The target was a GreA/GreB family elongation factor from Marinobacterium, possibly a single domain of it. Its site was a mostly helical surface with a neighbouring loop, approached by a 93-residue minibinder.

Target sequence: MDKQPLITQIIDQLQQQLDEALQAAEEAHLNATNSESIAETQYDTIGLENAYLAHGQSMRSEGLIRAISRYQNLPLRAFEEDDEIAVGALVTLESEQGEQCRFLIGPEAGGLVLMLAQQPVTLITPETPAGQQLMQRQRDDEVELRRAGQLNRFIITDIA

Starting binder: SKKEILIIRLKIAKAAYELYVLSEEIKEKLEKGEIEAEEVKDFDFDIINELANIVYNFKKFKSMSLEDLKELYEEIEEELEKAEKIYEKLKNQ

Modelled complex:
Amino acid sequence: MDKQPLITQIIDQLQQQLDEALQAAEEAHLNATNSESIAETQYDTIGLENAYLAHGQSMRSEGLIRAISRYQNLPLRAFEEDDEIAVGALVTLESEQGEQCRFLIGPEAGGLVLMLAQQPVTLITPETPAGQQLMQRQRDDEVELRRAGQLNRFIITDIA
Amino acid sequence: SKKEILIIRLKIAKAAYELYVLSEEIKEKLEKGEIEAEEVKDFDFDIINELANIVYNFKKFKSMSLEDLKELYEEIEEELEKAEKIYEKLKNQ
């Protein structure tokens, strides 16, 4: 199974988010130089607001850059029949009702929705509740995952 | 009022920053195995990202009505309270 299309989609989506974050920061910077009064006290409400927003956006941008780098350098390996789920695994699950879902276990940026062979794949990370349930499990293990607010029972049918 | 909007925007900006900082530290601790999934089962990083997408879209954020800002602030404070409780446990390690 070629997983590279998933990695490309992740990087593309993260790059788009980063571009949007940098554009927003540039627009805020230009507006600040245009009209805001020079604050003479450290209690200026607008000045403090802008400082917190800038700090938050800077941290978010740094996180996006880190995530892109981690996916660019993520080794893609094949998982054998008896391998345990680890970062890089594409996991297929089937519910008792026959619903199939697929997760890619990645190092960052959980929550992205990807497509592989016209089927959806949800990106999750090991530290999330779903990721914690899946890590180190093997094919045929049973897990419970929360979907749409309800716990559902699934069987791990494939690890690629 | 305009003064109320300026004050609540500052409160949101500060709380959102604090939430994002704590959420990143919580994520790091989970990756290192220093806290367990059960300790954060009610802490959803996707919700944190959604809130960040609202606050850090500066044009949209600065155009929000007072009513919308109050609702956003309550959501952020709820998540920040969860994050702070997790951190109190970490401080006692």

Binder helix 1 lay along the target from T45 to R66, while helices 2 and 3 met the area around target L53 and Q57. All structures and binding effects here were computed, and would need confirming by experiment. Each variant was built on the template, the best design up to that point, and substitutions always refer to the binder.

Following L6E and E84K, the binder was predicted to bind more tightly. In helix 1, L6 had rested against target I46, whereas glutamate only grazed T45 and I46. Position 84, in helix 4, had no lasting target contact with either side chain. The contacts did not explain the gain, and both substitutions entered the template.

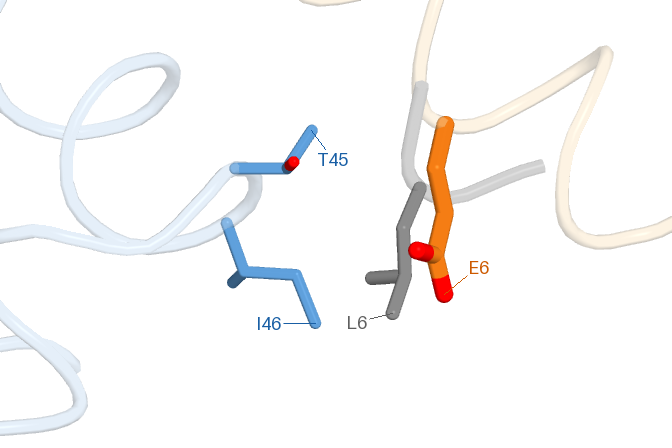
L6E beside target T45 and I46, with the old side chain gray, the new one orange and target residues blue. Each close-up shows one of several predicted models, with close polar atoms joined by dashes; the description keeps to bonds found in a majority of the models.

The E24R and V55K variant probably bound far less strongly, and was dropped. E24 in helix 1 had formed a salt bridge with target R66, and V55 in helix 2 had brushed target L53. The variant could not be placed reliably. Repulsion between the arginines was a plausible cause, though V55K could also have contributed.

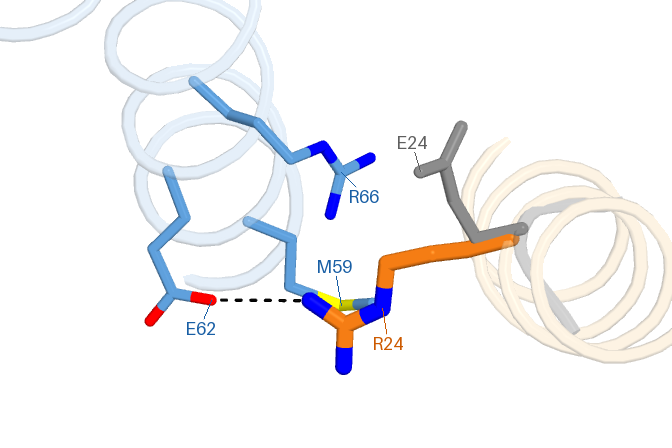
E24R with target M59, E62 and R66.

With L10R and K62Y, the predicted interface was about as good as the template's. L10 in helix 1 had nestled among target T45, L48, E49 and Y52, but arginine kept only T45 and E49. In helix 3, position 62 traded a hydrogen bond to target N50 for one to E49, plus contact with L53. Binder R9 lost its salt bridge to E49. Gains and losses may have cancelled, and the template stayed unchanged.

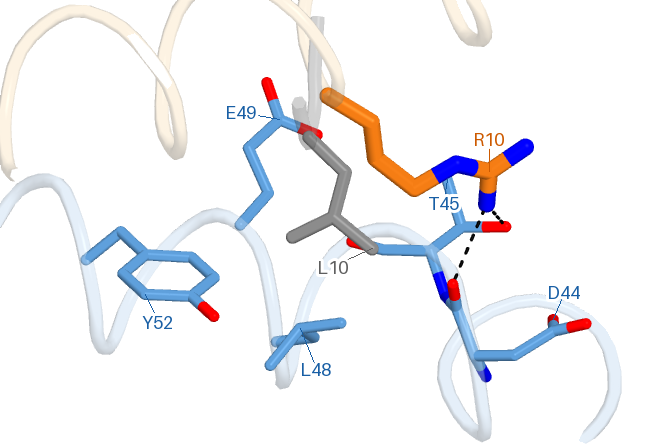
L10R with target D44, T45, L48, E49 and Y52.

Against the template, F58P likely won on binding. Phenylalanine had touched target A24, A28, L53 and Q57, while proline kept only A24. Binder A52 gained contact with target R60 as binder N53 lost its hydrogen bond there. These contacts did not account for the improvement, but proline often suits the start of a helix and may have steadied helix 3. F58P was carried forward.

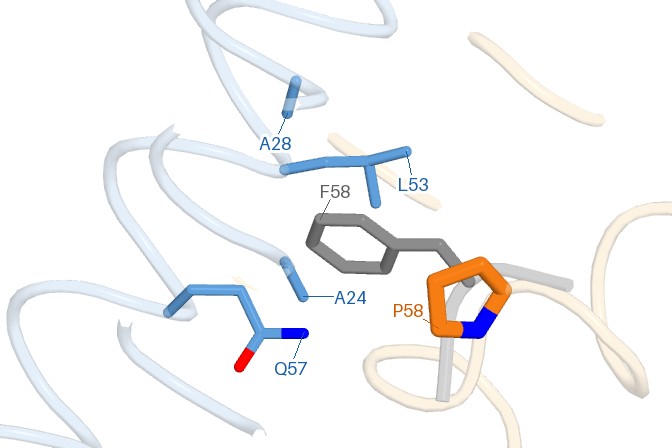
F58P with target A24, A28, L53 and Q57.

Once Y20I and Y56E were made, the binder was expected to grip far more loosely, and neither was kept. Isoleucine in helix 1 preserved Y20's contacts with target M59 and R60 and added G56. Glutamate in helix 2 formed a salt bridge with target R60, but gave up Y56's packing against L53 and G56 and its backbone hydrogen bond to Q57. The charge pair apparently could not offset what the two substitutions cost.

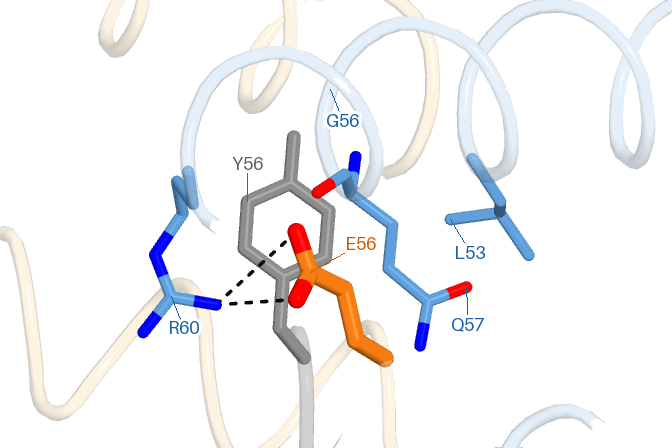
Y56E with target L53, G56, Q57 and R60.

Following R9I, predicted binding was far weaker, and the template stood. R9 in helix 1 had lain against target E49 and formed a salt bridge with it. Isoleucine, short and uncharged, could offer no such pairing, and no dependable binding pose emerged. Since the L10R and K62Y variant had tolerated losing this bridge, its loss may not have been the whole explanation.

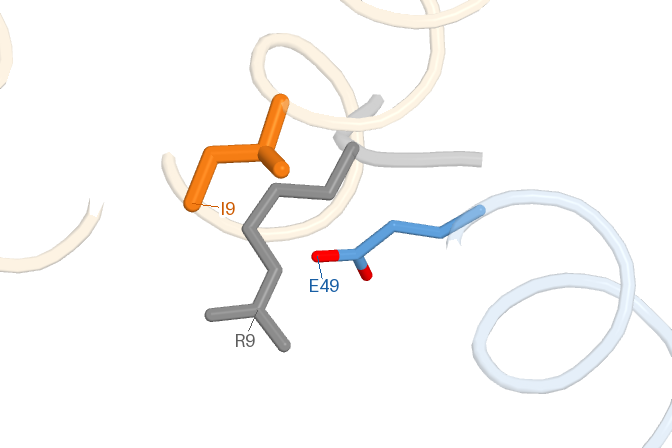
R9I with target E49.

The A13L variant probably bound much less strongly, and was set aside. Like alanine, leucine at this helix 1 position touched target E49 and L53. However, binder Y17 lost target Y52 and binder F61 lost target L53, despite new contacts elsewhere, including a salt bridge from binder K27 to target E127. The extra bulk seemed to wedge the central surfaces apart.

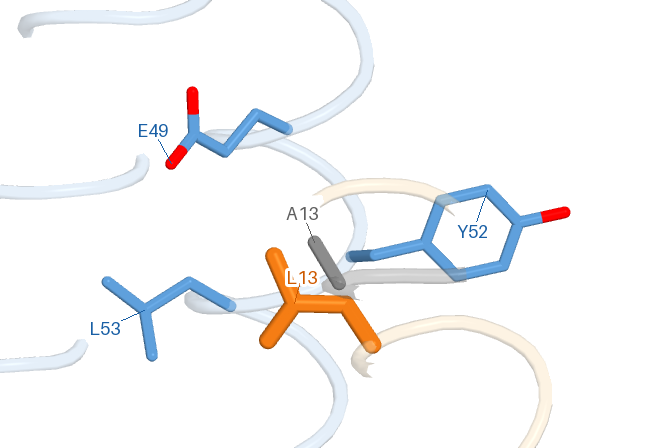
A13L with target E49, Y52 and L53.

With E6T and L10K, both in helix 1, the predicted interface was worse than the template's. Position 6 stayed marginal, grazing target E49 instead of Q42 and T45. Lysine retained only target L48 from leucine's patch, losing T45, E49 and Y52. That thinner packing was the likelier cause, though the effects were not separated. Neither substitution was retained.

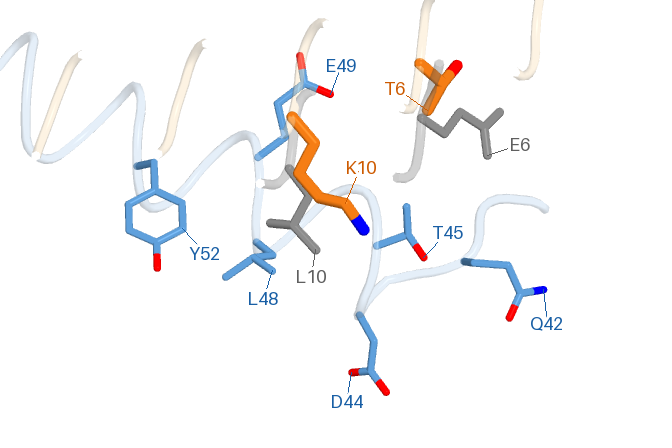
L10K and E6T with target Q42, D44, T45, L48, E49 and Y52.

Against the template, K14Y with F61M likely lost on binding by a wide margin. Tyrosine in helix 1 leaned on target Y52, just as K14 had. In helix 3, methionine failed to maintain F61's contact with target L53. Losing that hydrophobic pairing may have mattered, but tyrosine could have shared the blame. The pair was discarded.

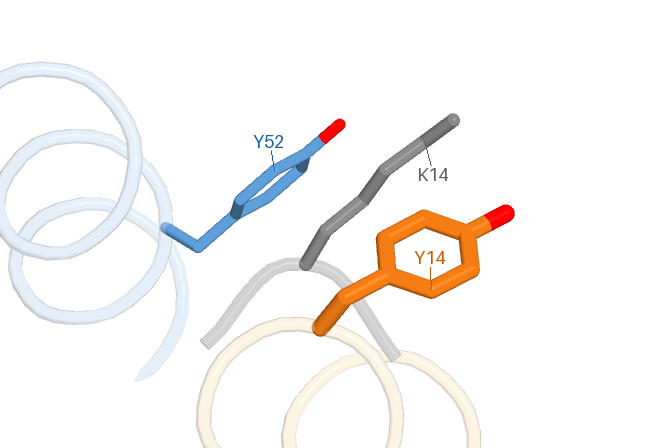
K14Y with target Y52.

Once Y56N was made, the modelled grip was far looser than the template's. Asparagine in helix 2 kept the contact and backbone hydrogen bond with target Q57 but no longer reached L53 or G56. Y56E had lost the same packing, suggesting that the ring's broad coverage mattered more than the hydrogen bond alone. Tyrosine stayed.

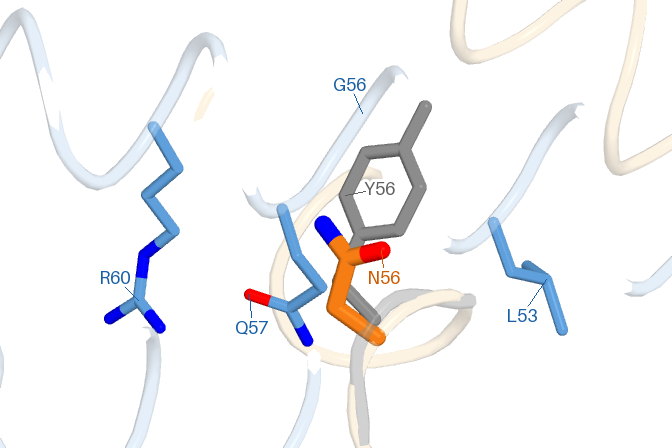
Y56N with target L53, G56, Q57 and R60.

Following F61L, the binder was predicted to bind less tightly. Like methionine, leucine in helix 3 had no stable hold on target L53, and new contacts near the target's P129 and E127 did not compensate. Hydrophobicity alone therefore seemed insufficient without phenylalanine's reach and flat face. F61 was retained.

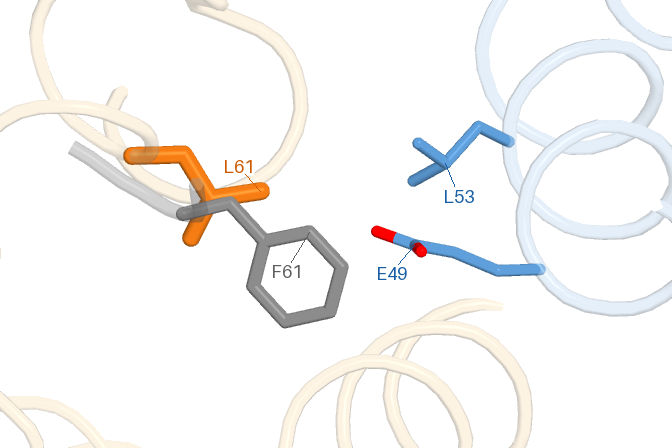
F61L with target E49 and L53.

The A13W variant probably bound far less strongly, and was not adopted. Alanine had fitted against target E49 and L53, whereas the tryptophan variant had no reliable placement. Together with A13L, this suggested that helix 1 passed too close to the target here to admit a large side chain.

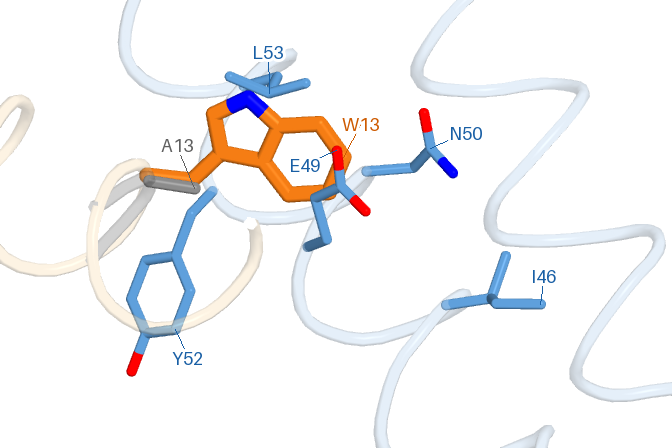
A13W laid onto the template's pose, with target I46, E49, N50, Y52 and L53.

With L10N and E31D, both in helix 1, the predicted interface was poorer than the template's. Asparagine touched target T45 and hydrogen-bonded to the backbone of E49, but lost L48 and Y52. Aspartate, like E31, left a negative charge near target E127. The pair thus appeared to sacrifice hydrophobic packing without relieving the repulsion, and was dropped.

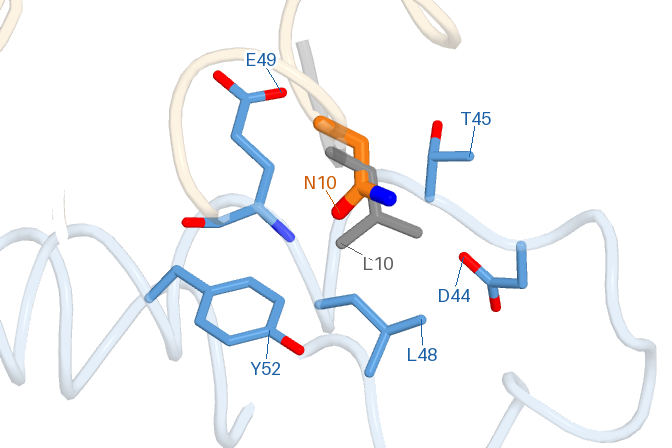
L10N with target D44, T45, L48, E49 and Y52.

Against the template, E6R with A52L likely tied on binding. Arginine in helix 1 settled against target I46, where glutamate had only skimmed Q42 and T45. Leucine in helix 2 lost alanine's contact with target R60. Binder Y20 and E24 gained target G56 and M59 respectively, and binder E31 no longer sat near target E127. These shifts brought no clear net benefit, so the template remained.

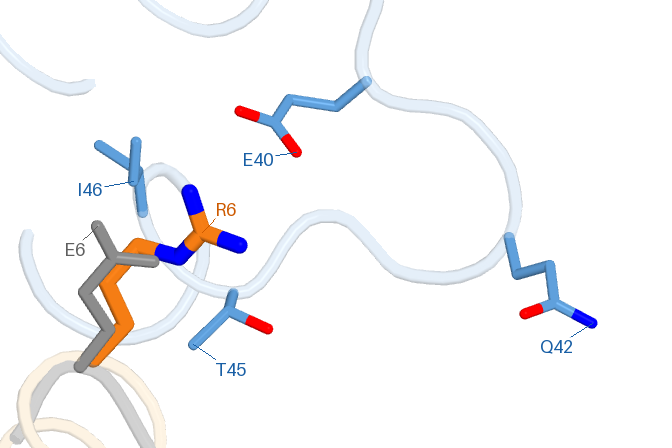
E6R with target E40, Q42, T45 and I46.

Once A37L and A52L were made, the binder was expected to grip more tightly than the template. A37, in the loop after helix 1, had lacked a lasting target contact, while leucine reached target E127 and Q132, presumably covering their nonpolar stems. L52 again stayed off the target, with the same shifts at binder Y20, E24 and E31, and Y20 also hydrogen-bonded to target R60's backbone. The earlier tie with A52L pointed toward A37L as the source of the gain, though neither was tested alone. Both were kept.

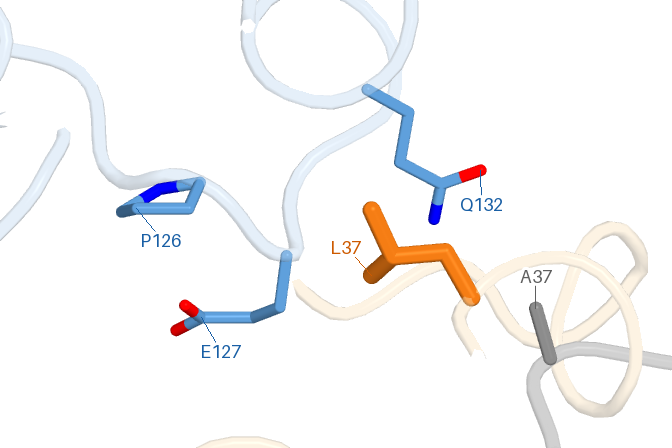
A37L with target P126, E127 and Q132.

The best design overall carried L6E, A37L, A52L, F58P and E84K. It was predicted to bind far better than the starting binder, with a confidently modelled interface.

Final binder: SKKEIEIIRLKIAKAAYELYVLSEEIKEKLEKGEIELEEVKDFDFDIINELLNIVYNPKKFKSMSLEDLKELYEEIEEELEKAKKIYEKLKNQ

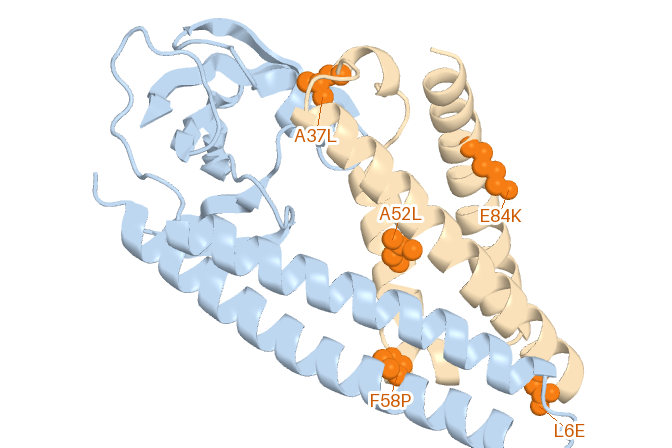
The final complex, with the target pale blue, the binder pale orange and side chains differing from the start as orange spheres.

The predictions favored a close fit around target E49, Y52 and L53: arginine at binder position 9, leucine at 10, a small alanine at 13, and aromatic rings at 56 and 61. Binder Y17, Y20 and V21 continued that packing toward target R60, though their individual contributions were not established. At the edges, the preferred design had glutamate at 24 facing target R66, proline at 58 and leucine at 37 against the target's E127 loop, while position 6 seemed more permissive.

The predictions argued against bulk at 13, isoleucine at 9 and nonaromatic replacements at 56 or 61. With less certainty, because they came in pairs, they also disfavored lysine or asparagine at 10 and a positive charge facing target R66.